The target was a bacterial antibiotic biosynthesis monooxygenase, or possibly one domain of it, with the sequence: MSEPTASSERPAPPVGSVVRLWHGWVETVNKDEYIAYMDRSGMAGYRETPGNRGAYIMSRDHEDGRSTIVTVSYWESFDAIRAFAGDEIDRARFYPEDDQFLVDREWIVTHYTVGA

Its binding site combined loops, a short helical stretch and neighbouring strands. The binder was an antibody Fv, whose heavy (HC) and light (LC) chains began as: VH: DVQLQESGPSLVKPSQTLSLTCSVTGDSSTVEFLSWIRKFPGNRLEYMGYVSQRGKAKYNPSLKSRISITRDTSKNQYYLDLNSVTTEDTATYYCANDMGEYWGQGTLVTVSA VL: DIVLTQSPATLSVTPGNSVSLSCRASQSIENSLHWYQQKSHESPRLLIKAASTLESGIPSRFSGSGSGTDFTLSINSVETEDFGMYFCQQLLRSPLTFGGGTKLEIK

Co-folded model of the target and the binder:
């Protein structure tokens, strides 16, 4: 038995939700492989965590043959992130194969609160 | 908890290679990246580079042609080699984890003829 | 390279008074900044992570604020054990860099 859906329009994250944002840099030739790796590693881990409302990977190619990778995740609260990351929520978490892809990386993860 | 300790010579002649060891004891799993940092006379700190648990290193471009950071997993030891030293390399050398929670005690290395 | 400029170079204070130390970045580093204390003959000690998060075991009289390019370390009611050097470090982009330090000394 299924519940009826209330709307065909996707709701925006509620005010007070938290966005977790990270940047890394790779060689463009490796971008697609790295995105696939992250999707099945770090992003999958986020999506499995209670209180996660989505996790996405974005990229931008540059003329020098490198690409910026951005991960964006949405969370119910800072407490939901602490349940995932412990008290060190600002610390970036890396997986074993990140080393072979990343030419540079952010060590600190930035968090934003949805205001509107 | 984890403990870091630097060891190596305190005096190195110009043009030689400065070689230091960082020994890690305790819960070594908390050291995902091992960094080397040095403090010059006059209190200027310089981040030299790091090595990951997989053995991948990244160096400050100012040192890239002279520096090597490596590890020996069987000994829980990390190594700094700095080639072709000059008196400008006189400093206190530290190892630290990536987020700076744990530092060795530091070792003063003097480069002098 | 991202340059961190700390001011003042030296700050003299009487124990019991409060102080603020400045760190300015040459470009936005968001909140990717650590603060360290280093006393004579000791290793650096992490005080503040990510601009404002107090490290475990650090007295609550220490606090950090700011984001982007302007950061402040505040010490409320300075104690005699607080005298020494203070450094900021950016962790946004390689090479990671430190500020030039502020010496906190007794007046």
């Amino acid at each position: 038995m299924s519940e009826p859906t209330a709307s065909s329009e996707r709701p925006a994250p509620p005010v007070g939700s938290v966005v977790r944002l990270w940047h890394g840099w790779v060689e463009t030739v490796n971008k697609d492989e790295y995105i696939a790796y992250m999707d099945r590693s770090g992003m999958a881990g986020y999506r499995e965590t209670p209180g996660n409302r989505g996790a996405y990977i974005m990229s931008r190619d540059h003329e020098d043959g490198r690409s910026t990778i951005v991960t964006v995740s949405y969370w119910e609260s800072f407490d939901a992130i602490r349940a995932f990351a412990g008290d060190e929520i600002d610390r970036a978490r890396f997986y074993p194969e990140d080393d072979q892809f990343l030419v540079d990386r952010e060590w600190i993860v930035t968090h934003y609160t949805v205001g509107a | 908890d984890v403990q870091l300790q630097e060891s190596g010579p305190s005096l190195v002649k110009p043009s030689q290679t400065l070689s230091l060891t960082c020994s890690v004891t305790g819960d070594s799993s908390t050291v995902e990246f091992l960094s080397w940092i040095r403090k010059f006379p006059g209190n200027r700190l310089e981040y030299m580079g790091y090595v990951s648990q997989r053995g991948k290193a990244k160096y400050n471009p100012s040192l890239k042609s002279r520096i090597s950071i490596t590890r020996d997993t069987s000994k829980n030891q990390y190594y700094l080699d700095l080639n072709s030293v000059t008196t400008e390399d006189t400093a206190t050398y530290y190892c630290a984890n990536d987020m700076g929670e744990y530092w060795g005690q530091g070792t003063l290395v003097t480069v002098s003829a | 390279d991202i340059v961190l400029t700390q001011s003042p170079a030296t700050l003299s204070v009487t124990p019991g008074n409060s102080v603020s130390l400045s760190c300015r970045a040459s470009q936005s580093i968001e909140n990717s900044l650590h603060w360290y204390q280093q006393k004579s003959h000791e290793s650096p000690r992490l005080l503040i992570k990510a601009a404002s998060t107090l490290e475990s075991g650090i007295p609550s009289r220490f606090s950090g604020s700011g984001s982007g390019t302007d950061f402040t370390l505040s010490i409320n009611s300075v104690e005699t054990e607080d005298f020494g050097m203070y450094f900021c470090q950016q962790l946004l982009r390689s090479p990671l860099t430190f500020g030039g330090g502020t010496k906190l000394e007794i007046k």

Residues are numbered sequentially along each chain, and those without an HC or LC label belong to the target. All structures and binding effects described here were computed, and none was measured.

In the starting model, the first baseline, Trp107 lay against HC Phe33, HC Tyr50, LC Leu91 and LC Leu96, while the adjacent Ile108 met HC Met99, LC Ser32 and LC Ala50. The surrounding surface was largely acidic. Asp99 faced CDR-H2, Asp104 and Glu106 faced CDR-L3, and Glu88 and Asp90 faced the region around CDR-L2. The basic Arg91 paired with acidic residues of CDR-H3.

The first candidate, LC R93D in CDR-L3, was predicted to impair binding severely. LC Arg93 had rested against Trp25 and formed a salt bridge with Asp104. An aspartate would plausibly turn that attraction into repulsion, although the candidate could not be placed reliably and its contacts remained unknown.

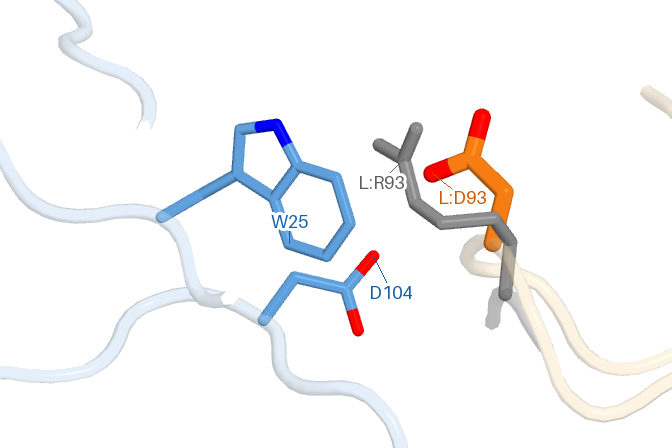
LC R93D is shown with Trp25 and Asp104, with the old side chain in gray, the new one in orange and target residues in blue. Here and below, any dashes link polar atoms that lie close in one sampled model; only those that persist from model to model count as bonds in the text.

The CDR-H2 substitution HC K58N was predicted to be harmless, but brought no gain and was not kept. The lysine had donated a hydrogen bond to the backbone of Val103, which the shorter asparagine scarcely reached. A new bond from HC Lys56 to the backbone of Asp99 may have compensated.

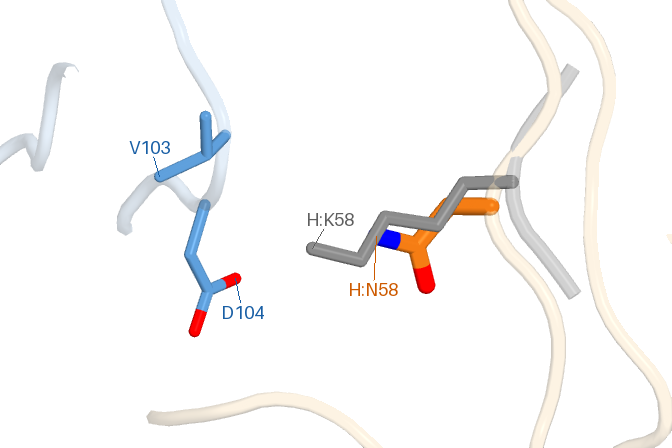
HC K58N is shown beside Val103 and Asp104.

With HC S52R, in the same loop, predicted affinity fell. The serine had hydrogen-bonded to Asp99. Arginine formed a salt bridge with that residue and bonded to the backbones of Phe94 and Tyr95, but it also brought its positive charge close to Arg105. That repulsion, or the difficulty of housing a much longer side chain, may have outweighed the added contacts.

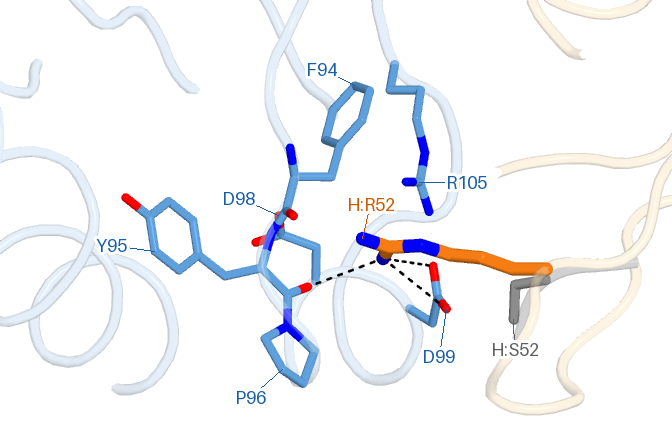
HC S52R is shown among target residues including Phe94, Tyr95, Asp99 and Arg105.

LC S32G, in CDR-L1, was predicted to be harmful. The serine had lain against Ile108, and glycine left little of that contact. LC Arg93 also switched its salt bridge from Asp104 to Glu106. Even a small side chain appeared useful here, perhaps by covering Ile108 or by limiting the flexibility of the loop.

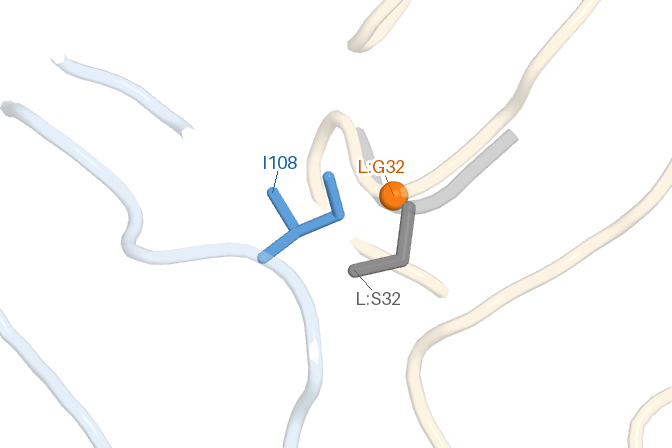
LC S32G is shown next to Ile108.

Combining HC Y50W in CDR-H2 with HC N97Y in CDR-H3 left predicted affinity essentially unchanged, and the baseline stood. Tryptophan met Trp107 as the tyrosine had, suggesting that either aromatic side chain could serve. HC Asn97 had only brushed Arg91, and its replacement found no lasting contact. Nearby, HC Met99 shifted from Arg91 to Trp107, and HC Phe33 lost touch with Arg105.

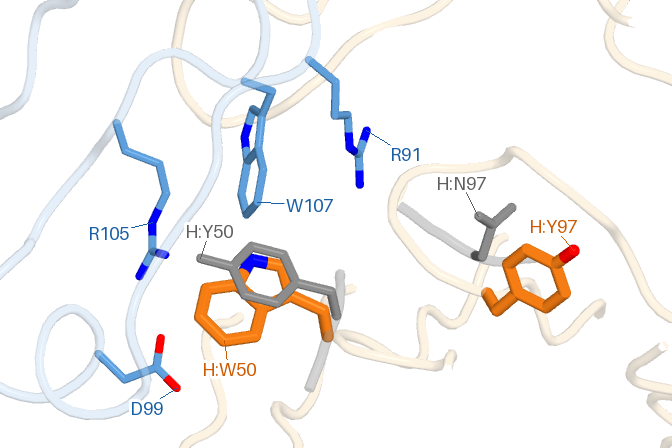
HC Y50W and HC N97Y are shown with Arg91, Asp99, Arg105 and Trp107.

The CDR-L3 pair LC L91N and LC L92I was predicted to be highly damaging. The leucines had contacted Trp107 and Glu106, respectively, and no dependable binding arrangement emerged without them. A polar amide might cover the indole of Trp107 poorly, and a β-branched isoleucine might disturb the loop, but the two effects could not be separated.

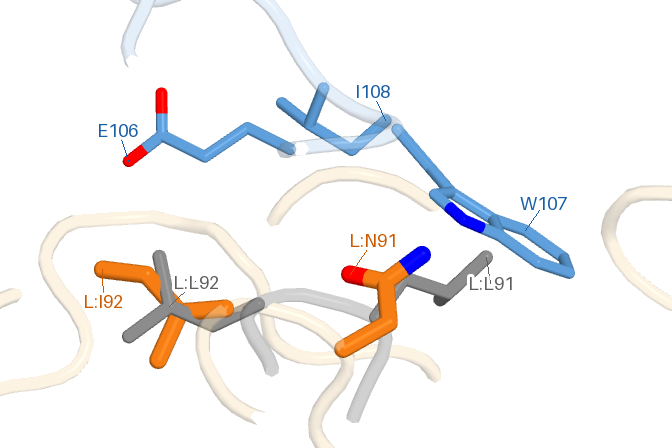
LC L91N and LC L92I are shown with Glu106, Trp107 and Ile108.

With HC R54N in CDR-H2, predicted affinity rose, and this candidate became the baseline. Arginine had leaned on Pro96 and hydrogen-bonded to its backbone. Asparagine preserved the backbone bond and added one to Asp99. A compact amide thus seemed to fit this helical stretch better than a long cation, despite the acidic surroundings.

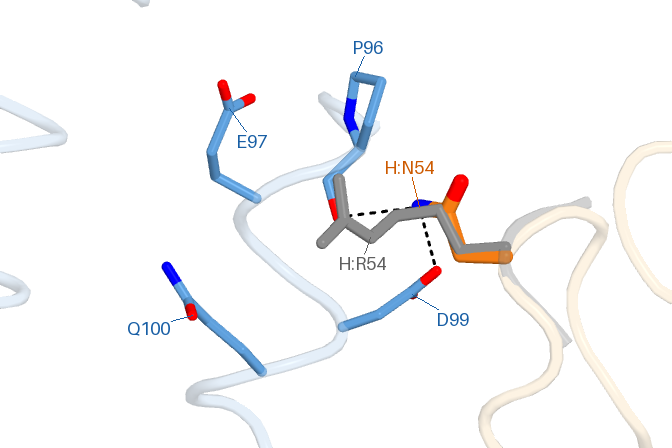
HC R54N is shown beside Pro96, Glu97, Asp99 and Gln100.

When LC N31L in CDR-L1 was joined by the framework substitution LC K49Y, the modelled interface deteriorated sharply. LC residue 31 only grazed Ile108 and Thr110 in either form, whereas the tyrosine gave up the salt bridge from LC Lys49 to Glu88. LC Glu30 also lost a hydrogen bond to Tyr112 and approached the like-charged Glu106. New contacts from LC His34 to Ile108 and from LC Thr53 to Asp90 did not make up the difference. The lost charge pair was a plausible cause, though it was not tested alone.

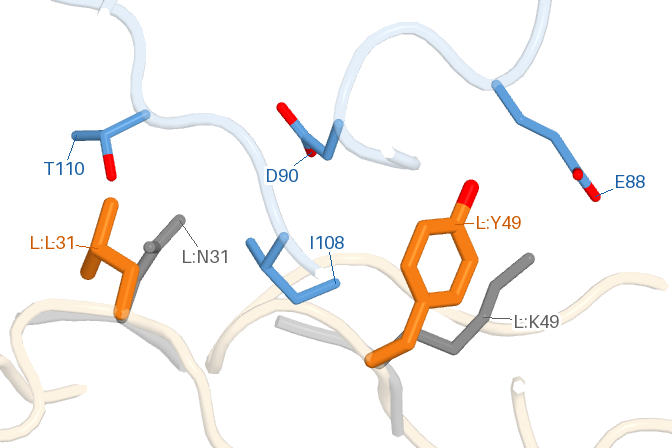
LC N31L and LC K49Y are shown with Glu88, Asp90, Ile108 and Thr110.

LC L92K, in CDR-L3, was predicted to improve binding and was carried forward alongside HC R54N. Leucine had offered Glu106 only nonpolar contact. Lysine maintained the packing and added a salt bridge, probably because it combines a hydrocarbon stem with a charged tip. The gain came even though LC Glu30 moved near Glu106 and HC Lys58 lost its hydrogen bond to Val103.

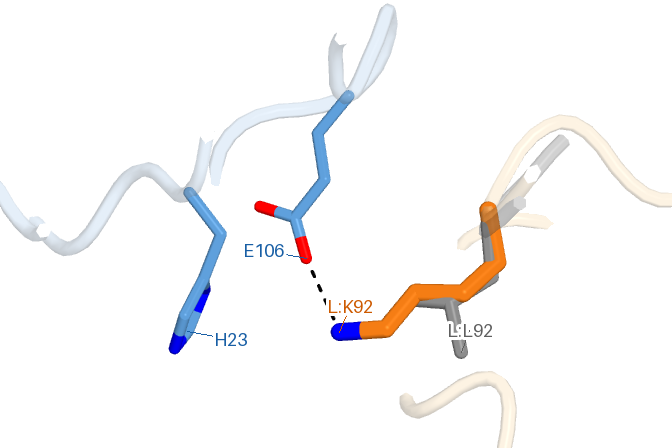
LC L92K is shown with His23 and Glu106.

A candidate carrying HC D98F in CDR-H3 and LC T53N in CDR-L2 was predicted to impair binding. Phenylalanine still touched Trp107, as the aspartate did in the baseline, but lacked its salt bridge to Arg91. LC Asn53 gained a hydrogen bond to Asp90, which threonine had hardly reached. Meanwhile, HC Phe33 parted from Phe94 and Arg105, LC Leu91 parted from Trp107, and LC Lys49 came close to the like-charged Arg91. The bulky ring may have unsettled the central packing, but neither substitution was examined separately.

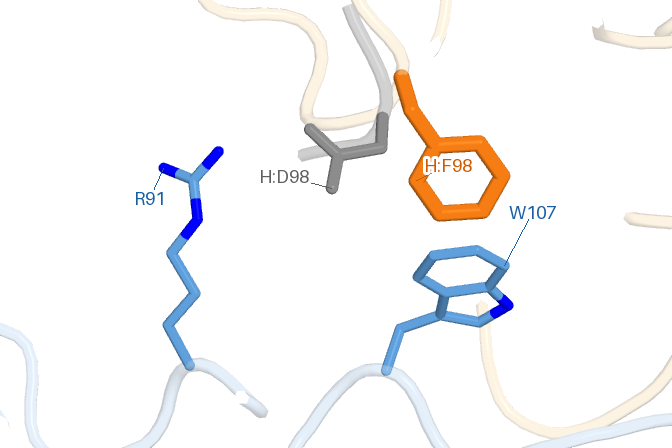
HC D98F is shown beside Arg91 and Trp107.

HC T30K in CDR-H1, together with HC D98Q, was predicted to be advantageous, and both entered the baseline. HC residue 30 made no persistent target contact before or after. Glutamine stayed against Trp107 but lacked the salt bridge to Arg91, and HC Met99 lost contact with Ile108. These contacts did not explain the gain. They did suggest that this salt bridge was dispensable, perhaps because HC Glu101 still paired with Arg91.

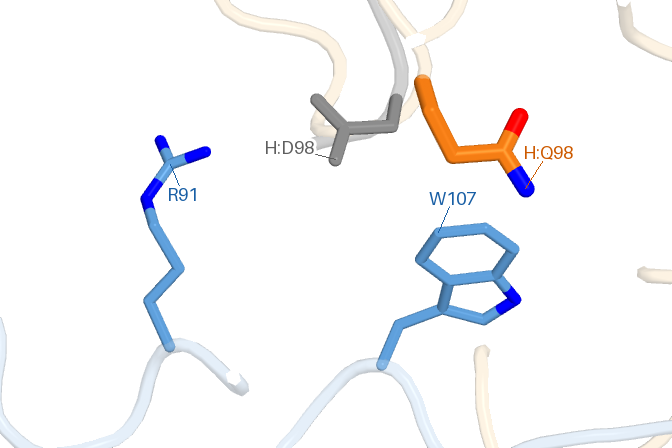
HC D98Q is shown beside Arg91 and Trp107.

The framework substitution LC K49R was predicted to be tolerated, without a benefit, and the lysine was retained. Arginine preserved the salt bridge to Glu88 and added contact with Asp90, but also approached the positive Arg91. These effects may have cancelled, leaving either basic residue a suitable partner for Glu88.

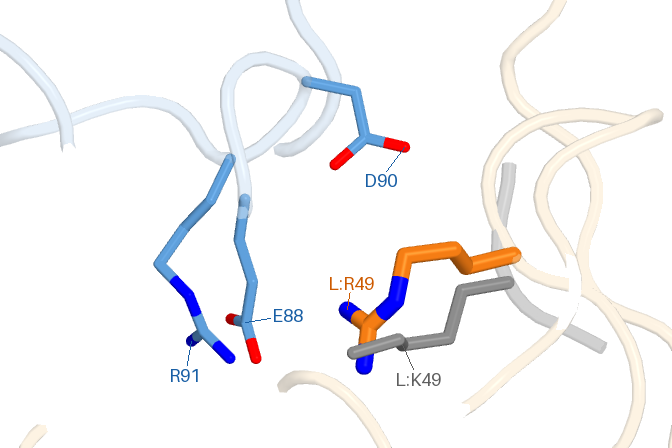
LC K49R is shown with Glu88, Asp90 and Arg91.

When HC Y50G was paired with LC S32N, predicted affinity fell. Glycine removed the ring that had flanked Trp107, and the asparagine lay against Glu106, whereas the serine had covered Ile108. HC Phe33 also lost Phe94 and Arg105. HC Met99 gained contact with Trp107, LC Asn31 with Thr110 and LC Thr53 with Asp90, yet these apparently could not replace the original packing. Either substitution could have been responsible.

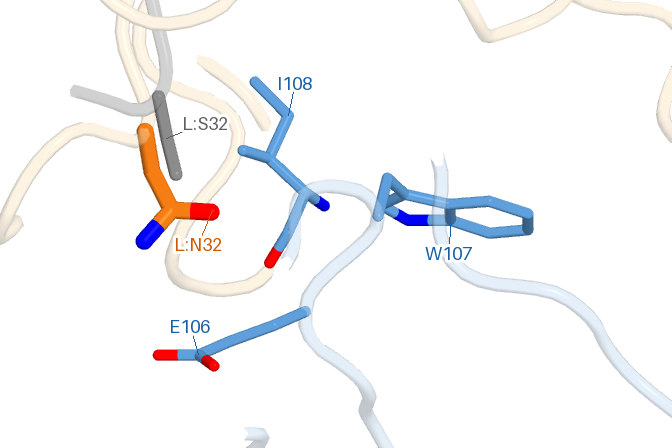
LC S32N is shown with Glu106, Trp107 and Ile108.

HC F33D, in CDR-H1, was predicted to be damaging. The phenyl ring had spanned Phe94, Arg105 and Trp107, whereas aspartate made only glancing contact with Trp107 and formed no salt bridge with Arg105. Although LC Arg93 settled against Asp104, the result suggested that this part of the site needed a broad nonpolar surface more than a complementary charge.

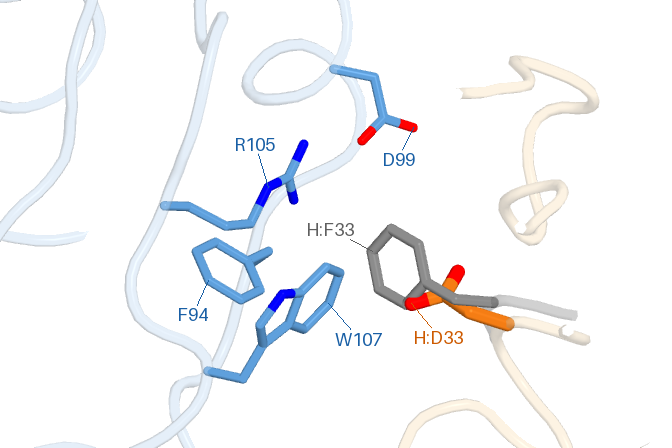
HC F33D is shown among Phe94, Asp99, Arg105 and Trp107.

With LC A50H in CDR-L2 and LC K92Y in CDR-L3, predicted affinity fell steeply. The alanine had fitted against Asp90 and Ile108, and the lysine had paired with Glu106. Histidine may have been too large for its space, and tyrosine could not supply the positive charge. Both explanations remained tentative, since the modelled complex was too uncertain to interpret.

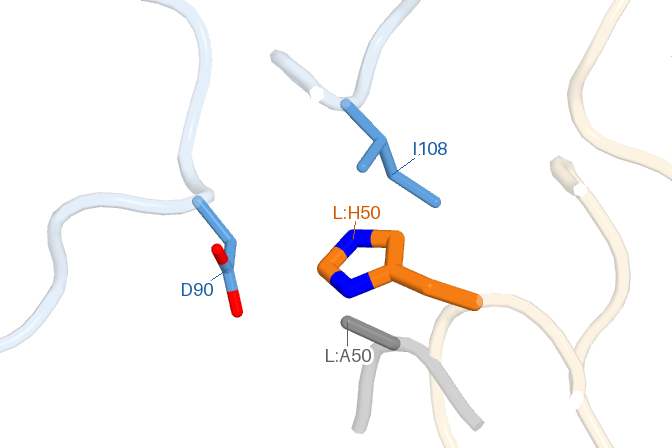
LC A50H is shown next to Asp90 and Ile108.

The best design overall carried HC T30K, HC R54N, HC D98Q and LC L92K. Its interface was modelled with confidence, and it was predicted to bind far better than the starting Fv. Its sequence was: VH: DVQLQESGPSLVKPSQTLSLTCSVTGDSSKVEFLSWIRKFPGNRLEYMGYVSQNGKAKYNPSLKSRISITRDTSKNQYYLDLNSVTTEDTATYYCANQMGEYWGQGTLVTVSA VL: DIVLTQSPATLSVTPGNSVSLSCRASQSIENSLHWYQQKSHESPRLLIKAASTLESGIPSRFSGSGSGTDFTLSINSVETEDFGMYFCQQLKRSPLTFGGGTKLEIK

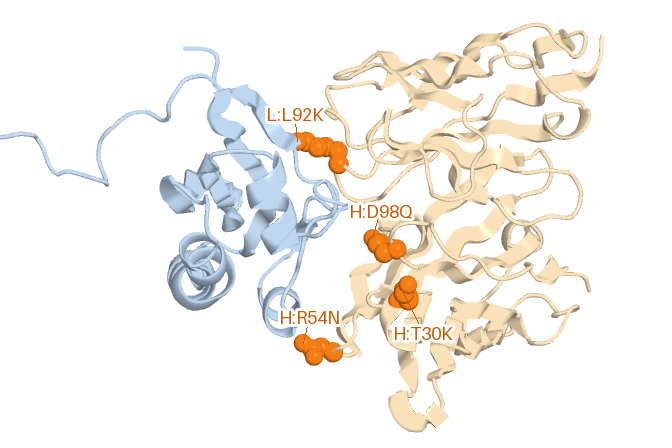
The final complex is shown with the target in pale blue, the binder in pale orange and the side chains that differ from the start as orange spheres.

Taken together, the predictions favored a binder that enclosed Trp107 with aromatic side chains at HC positions 33 and 50 and a leucine at LC position 91, while the small LC Ser32 and LC Ala50 covered Ile108. Around this core they favored positive charges matched to particular acids: LC Lys92 to Glu106, LC Arg93 to Asp104, and lysine or arginine at LC position 49 to Glu88. Near Pro96 and Asp99, the short hydrogen-bonding side chains of HC Ser52 and HC Asn54 were preferred to arginine. In the final model, HC Asn54 kept its bond to the Pro96 backbone, though not the one to Asp99. HC Glu101 remained paired with Arg91, and HC Gln98 rested against Trp107, its contribution inseparable from that of HC Lys30.

The predictions argued against an acid facing Asp104, a long cation near Arg105, and glycine or small polar residues in place of the nonpolar side chains around Trp107. They also disfavored removing the side chain at LC position 32. Large rings at HC position 98 and LC positions 49, 50 and 92 appeared unpromising as well, although that evidence came only from paired substitutions.